User: A small helical protein rich in arginine presents an awkward surface, with long, flexible, charged side chains interspersed among aromatic and other nonpolar ones. What does an antibody need to grip it? The target is a bacterial helix-turn-helix domain-containing protein, and the binder is an antibody Fv.

Target sequence: MNKYTVDFKHQAVMHYYRIRSQQLTAEAFRMSRTHLRRWIAAYEHGGLAALEHPQAMADKKTNPFI

Starting heavy and light chains: VH: QITLKESGPTLVKPTQTLTLTCTFSGFSLSDFVDEVSWIRQPPGKALEWLASIGSKDVKNYNPSLKSRLTVTKDTSKNQVVLTMTNMDPVDTATYYCARLRGLRADYWGQGTLVTVSS VL: DIQMTQSPSSLSTSVGDRVTITCRASQDKDEDLAWYQQKPGKAPKLLIYDADTLQSGVASRFSGSGSGTDFTFTISSLQPEDVATYFCQQTVDTPLTFGQGTKLEIK

Reply: We can follow that through a series of replacements, comparing each step with the template, the best design so far. All structures here are computed, and each outcome is inferred from a model's assessment of the interface rather than measured. Antibody residues are marked heavy or light and numbered sequentially along each chain.

User: What happens with light Asp30Ile in CDR-L1 and light Thr53Ile in CDR-L2?

Reply: The starting antibody has no reliable placement on the target, so neither old residue has known partners. Predicted affinity falls with this pair. The variant cannot be placed reliably either, leaving no contacts to explain the decline.

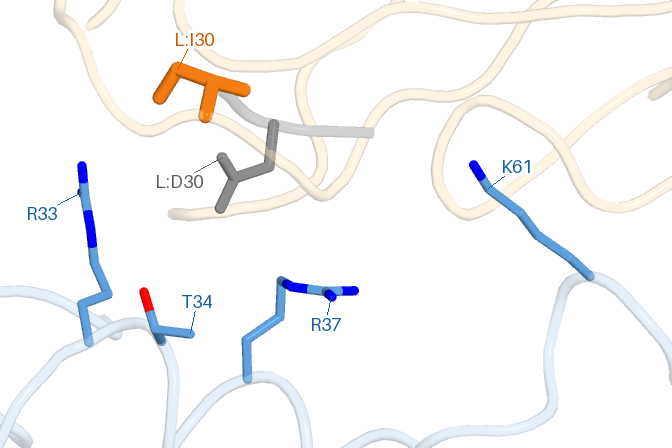
Light Asp30Ile is shown with the old side chain in gray, the new one in orange, and target Arg33, Thr34, Arg37 and Lys61 in blue. Each close-up shows one of several predicted models, with close polar atoms joined by dashes; the text counts only contacts that most of the models share.

User: What about heavy Arg104Tyr, in CDR-H3?

Reply: The arginine's contacts are likewise uncertain. This replacement is computed to be unfavorable, and the start remains the template. It trades a positive charge for an aromatic ring, but without a dependable pose the cause stays open.

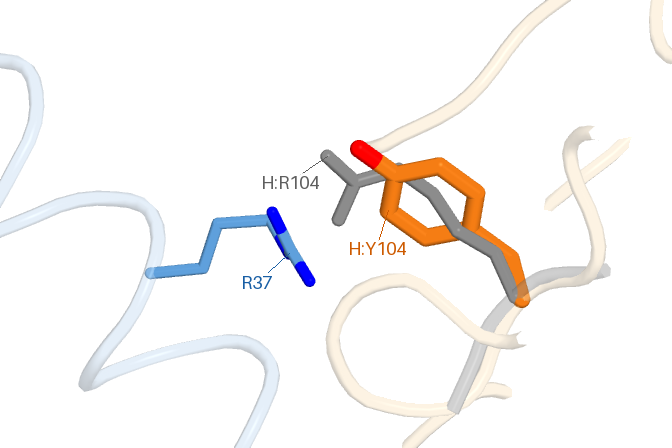
Heavy Arg104Tyr is shown with target Arg37, with the old binder laid onto the new pose.

User: And heavy Asn60Asp, in CDR-H2?

Reply: Again, no partners can be assigned to the old residue. Computed binding goes down, so asparagine stays. The pose remains unresolved, though the result suggests that adding negative charge does not automatically help against an arginine-rich target.

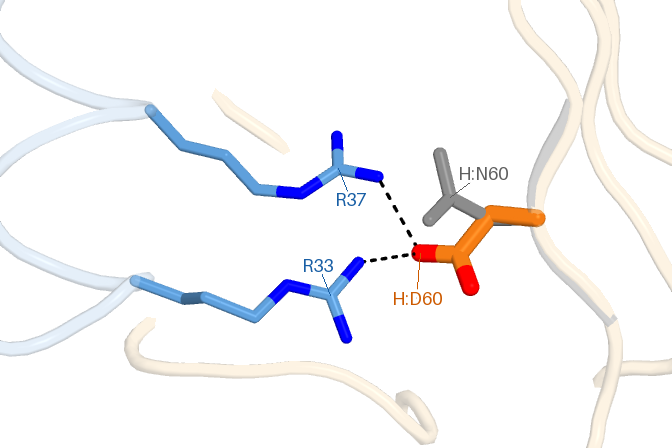
Heavy Asn60Asp is shown with target Arg33 and Arg37, with the old binder laid onto the new pose.

User: How does heavy Phe32Pro, in CDR-H1, fare?

Reply: What the phenylalanine touches is also unknown. The replacement is predicted to boost binding, and this variant becomes the template. A credible pose now appears, in which heavy Pro32 rests against target Met14 and Tyr17 while its backbone hydrogen-bonds to target Arg20. Proline restricts backbone motion, so it may hold the loop in a suitable shape while offering a compact nonpolar surface.

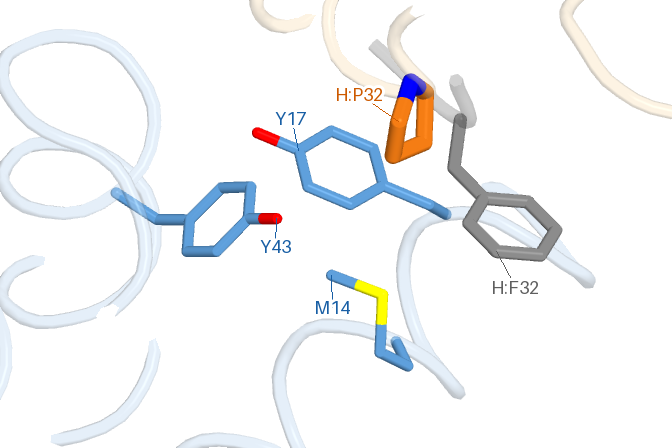
Heavy Phe32Pro is shown with target Met14, Tyr17 and Tyr43.

User: On that template, what does heavy Asn60Glu do?

Reply: The asparagine lies against target Arg20. With glutamate, predicted affinity falls sharply, and the replacement is set aside. The antibody no longer has a trustworthy pose. Since aspartate and glutamate both fare worse than asparagine, this position probably prefers a neutral side chain, despite the nearby arginine.

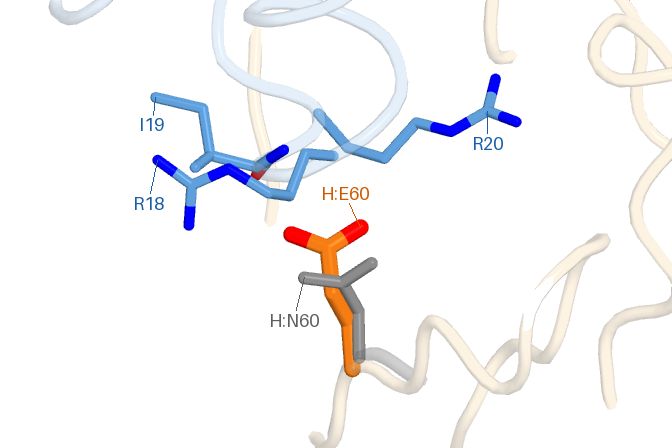
Heavy Asn60Glu is shown with target Arg18, Ile19 and Arg20, with the variant laid onto the earlier design's pose.

User: What comes of light Asp93Leu, in CDR-L3?

Reply: The aspartate touches and hydrogen-bonds to target Ser21, and also bonds to the backbone of target Gln22 and Gln23. The modelled interaction gets much weaker, so aspartate is retained. No clear pose survives. A carboxylate is well suited to accepting bonds from a hydroxyl and backbone NH groups, and leucine, though similar in shape, would probably leave those donors unsatisfied.

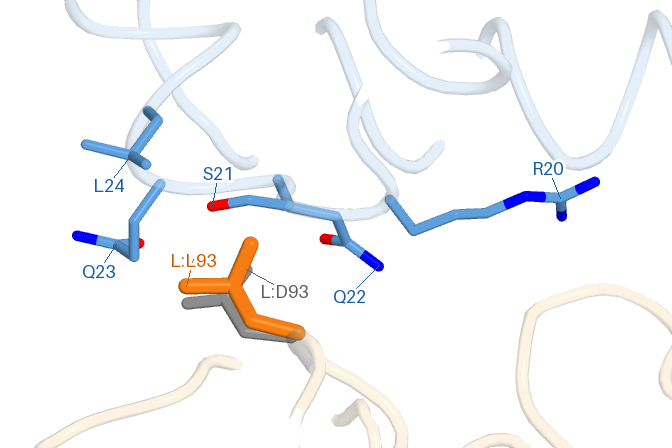
Light Asp93Leu is shown with target Arg20, Ser21, Gln22, Gln23 and Leu24, with the variant laid onto the earlier design's pose.

User: What about heavy Asp34Leu together with heavy Val58Tyr?

Reply: Heavy Asp34, in CDR-H1, only grazes target Arg20, while heavy Val58, in CDR-H2, sits against target Arg18. Predicted affinity rises greatly, and both replacements enter the template.

The new residues keep those same partners, but their surroundings change. The backbones of heavy Val33 and Gly102 gain hydrogen bonds to target Arg20, and heavy Pro32 loses contact with target Tyr17. Leucine may help the loops settle around target Arg20, and tyrosine may offer target Arg18 a broader face to lie on. The step does not separate their contributions.

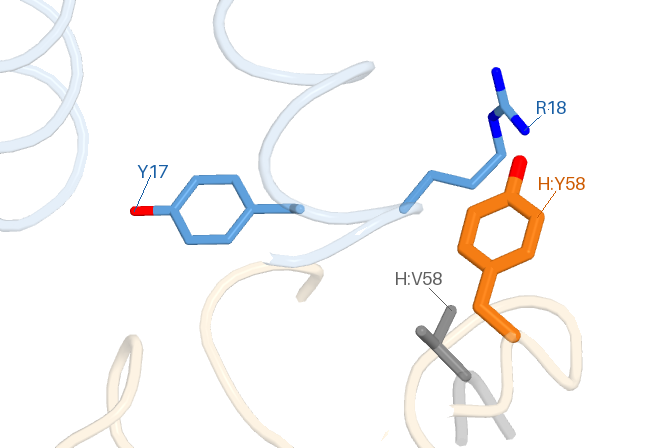
Heavy Val58Tyr is shown with target Tyr17 and Arg18.

User: How does light Thr94Leu compare?

Reply: This CDR-L3 threonine contacts target Arg20, and their backbones share a hydrogen bond. The replacement is predicted to diminish binding and is not kept. Leucine preserves both interactions, so the contacts do not explain the loss. Threonine's smaller size or its hydroxyl may suit the spot better.

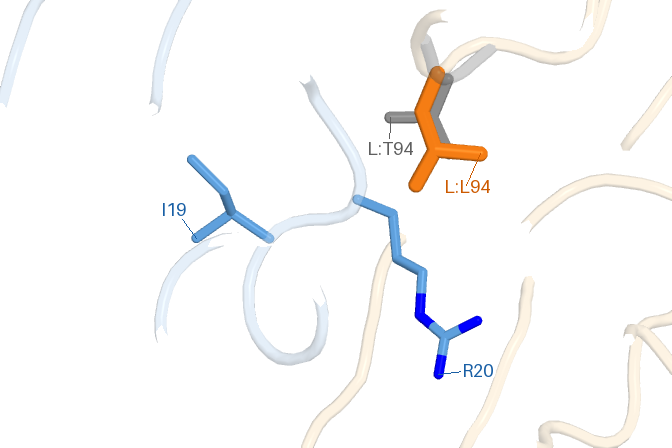
Light Thr94Leu is shown with target Ile19 and Arg20.

User: And light Asp30Ser with light Asp93Ile?

Reply: Light Asp30 forms a salt bridge with target Arg33, and light Asp93 has its hydrogen bonds to target Ser21, Gln22 and Gln23. The pair is computed to be strongly unfavorable, and both aspartates stay. The variant has no dependable placement. Either loss could matter, but the result agrees with light Asp93Leu in suggesting that a hydrocarbon cannot stand in for that carboxylate.

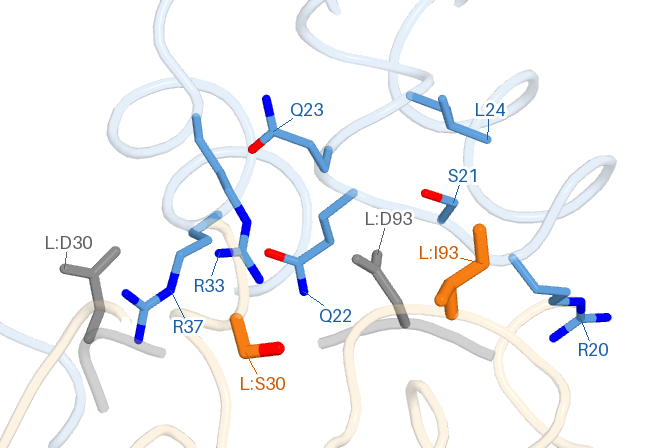
Light Asp93Ile and Asp30Ser are shown with target Arg20, Ser21, Gln22, Gln23, Leu24, Arg33 and Arg37.

User: What happens when heavy Val33Tyr is paired with heavy Asn60Glu?

Reply: The valine nestles against target Tyr17, Tyr43 and Glu44, with its backbone bonded to target Arg20. The asparagine now only brushes target Arg18, Ile19 and Arg20. Computed binding goes down steeply, leaving the template unchanged, and the pose becomes uncertain. Tyrosine may be too bulky for the valine's niche, but heavy Asn60Glu is very costly alone on an earlier template and could account for the whole decline.

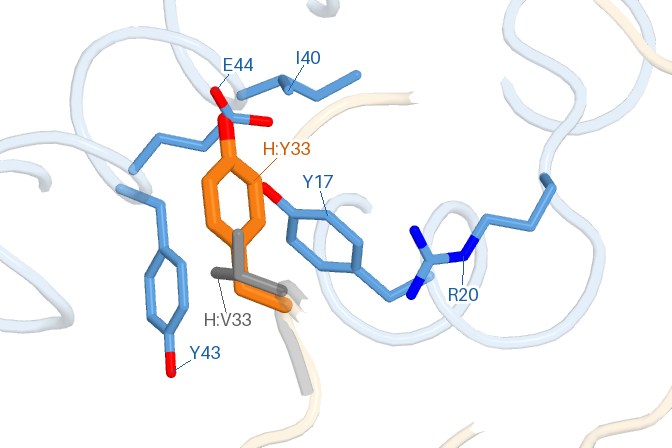
Heavy Val33Tyr is shown with target Tyr17, Arg20, Ile40, Tyr43 and Glu44, with the variant laid onto the earlier design's pose.

User: What of heavy Tyr58Leu with light Thr94Tyr?

Reply: Heavy Tyr58 leans on target Arg18, and light Thr94 has its contact and backbone bond with target Arg20. Here the modelled interaction gets far weaker, so neither replacement is carried forward. There is no reliable pose to inspect. Removing an aromatic face from one arginine and crowding the other are both plausible causes, and crowding would also fit light Thr94Leu.

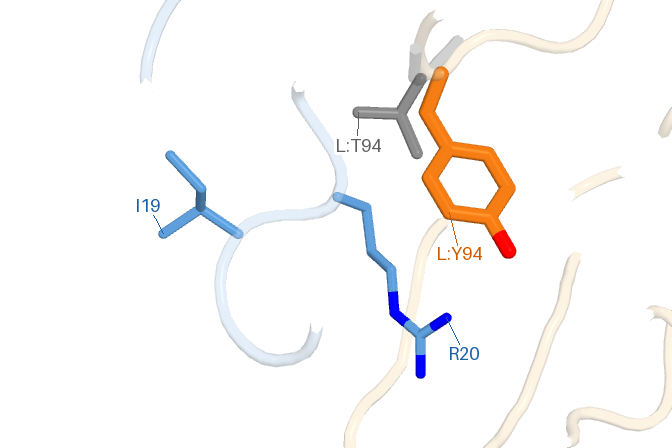
Light Thr94Tyr is shown with target Ile19 and Arg20.

User: What does heavy Glu35Ala, in CDR-H1, do?

Reply: The glutamate presses against target Arg20 and forms a salt bridge with it. Computed binding goes up, and alanine joins the template.

Alanine makes only faint contact with that arginine. However, the backbone of heavy Leu34 gains a hydrogen bond to it, and heavy Leu103 now meets target Tyr16. The smaller side chain may let the arginine settle among backbone carbonyls. A salt bridge carries a cost in stripping water from both charges, so it is not always the best option.

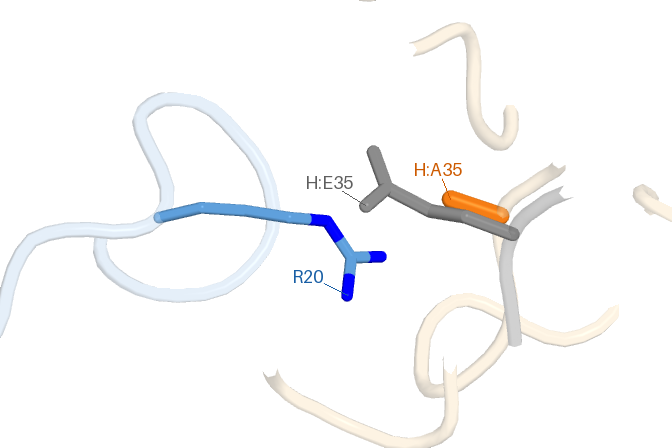
Heavy Glu35Ala is shown with target Arg20.

User: How about heavy Pro32Met with heavy Val33Ile?

Reply: In this template the proline touches target Met14 and Tyr43, and the valine touches target Tyr17, Tyr43 and Glu44. Both backbones bond to target Arg20. Predicted affinity is about the same, and the template stays as it is.

Methionine contacts target Met14 and Tyr17, isoleucine keeps the valine's partners, and both backbone bonds persist. These nonpolar side chains seem able to do much the same job, so proline is not indispensable in this setting.

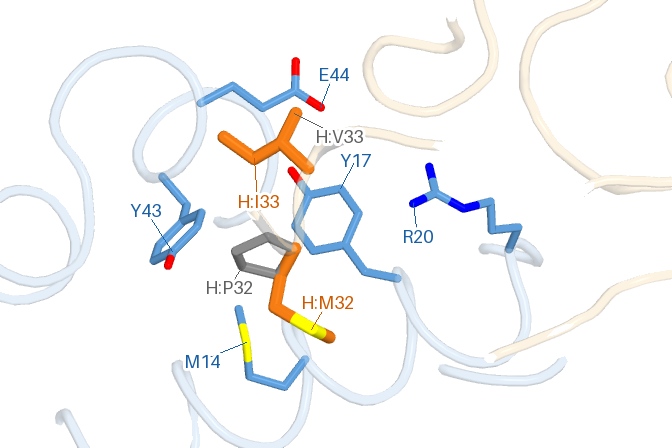
Heavy Val33Ile and Pro32Met are shown with target Met14, Tyr17, Arg20, Tyr43 and Glu44.

User: And light Asp30Glu?

Reply: The aspartate has its salt bridge with target Arg33 and also rests against target Arg37. Computed binding is essentially unchanged, so aspartate remains.

Glutamate touches target Arg33, Thr34 and Arg37, hydrogen-bonds to the threonine, and moves the salt bridge to target Arg37. Elsewhere, heavy Asn60 gains contact with target Arg20, while heavy Pro32 loses target Tyr43. With two arginines in reach, the longer acid probably just exchanges one pairing for a comparable one.

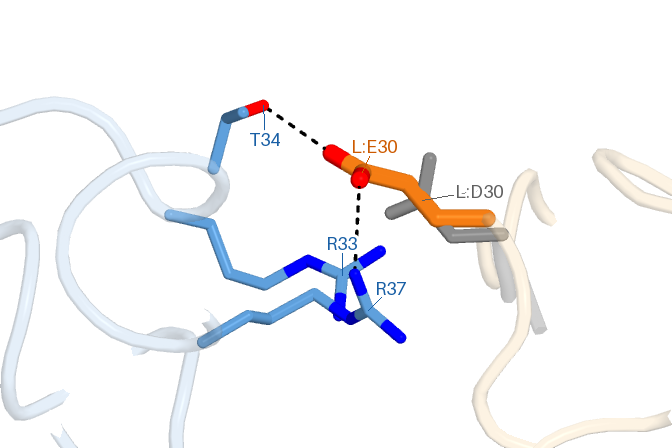
Light Asp30Glu is shown with target Arg33, Thr34 and Arg37.

User: What comes of heavy Arg101Tyr with light Asp28Tyr?

Reply: Heavy Arg101, in CDR-H3, hydrogen-bonds to the backbone of target Glu44, and light Asp28, in CDR-L1, just skims target Arg33. The pair is predicted to diminish binding greatly and is dropped.

Heavy Tyr101 touches target Glu44 without the hydrogen bond, and light Tyr28 still hardly reaches target Arg33. The antibody shifts, and heavy Pro32 and Val33 both lose target Tyr43. The arginine may help anchor this edge of the interface, though neither replacement is tested alone.

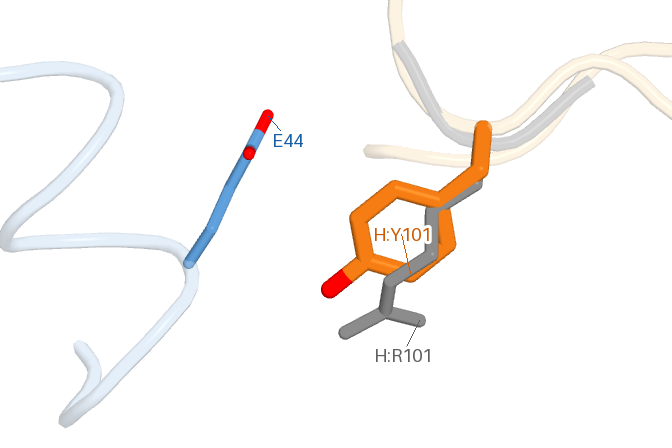
Heavy Arg101Tyr is shown with target Glu44.

User: Which design comes out best overall?

Reply: It is the one carrying heavy Phe32Pro, Asp34Leu, Glu35Ala and Val58Tyr, with the light chain unchanged. Its predicted binding is far stronger than the start's, and its interface is modelled with confidence.

Its sequences are: VH: QITLKESGPTLVKPTQTLTLTCTFSGFSLSDPVLAVSWIRQPPGKALEWLASIGSKDYKNYNPSLKSRLTVTKDTSKNQVVLTMTNMDPVDTATYYCARLRGLRADYWGQGTLVTVSS VL: DIQMTQSPSSLSTSVGDRVTITCRASQDKDEDLAWYQQKPGKAPKLLIYDADTLQSGVASRFSGSGSGTDFTFTISSLQPEDVATYFCQQTVDTPLTFGQGTKLEIK

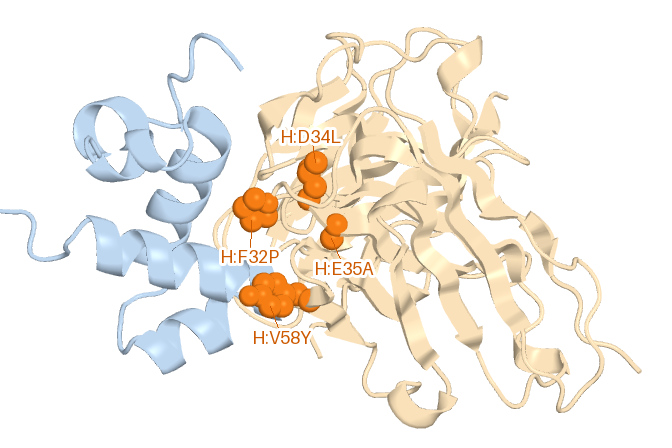
The whole final complex is shown with the target in pale blue, the binder in pale orange, and side chains that differ from the start as orange spheres.

User: So what does this target want from a binder?

Reply: The predictions favor surrounding target Arg20 with backbone hydrogen bonds, here from heavy Pro32, Val33, Leu34 and Gly102, with a small alanine preferred to glutamate at heavy 35. Nonpolar side chains at heavy 32 and 33, either proline with valine or methionine with isoleucine, cover target Met14, Tyr17 and Tyr43. Heavy Leu103 meets target Tyr16, and heavy Tyr58, favored jointly with heavy Leu34, lies against target Arg18.

Elsewhere they favor well-placed polar groups. Light Asp93 bonds to the target stretch from Ser21 to Gln23, flanked by backbone bonds from light Val92 and Thr94. Light Asp32 and either acid at light 30 pair with target Arg33 and Arg37. Heavy Arg101 and Arg104 engage the backbone and charge of target Glu44, respectively, and neutral heavy Asn60 bonds to the backbone of target Arg18.

The predictions argue against an acid at heavy 60, a hydrocarbon side chain at light 93 and extra bulk at light 94. On less direct evidence, they also discourage tyrosine in place of either CDR-H3 arginine.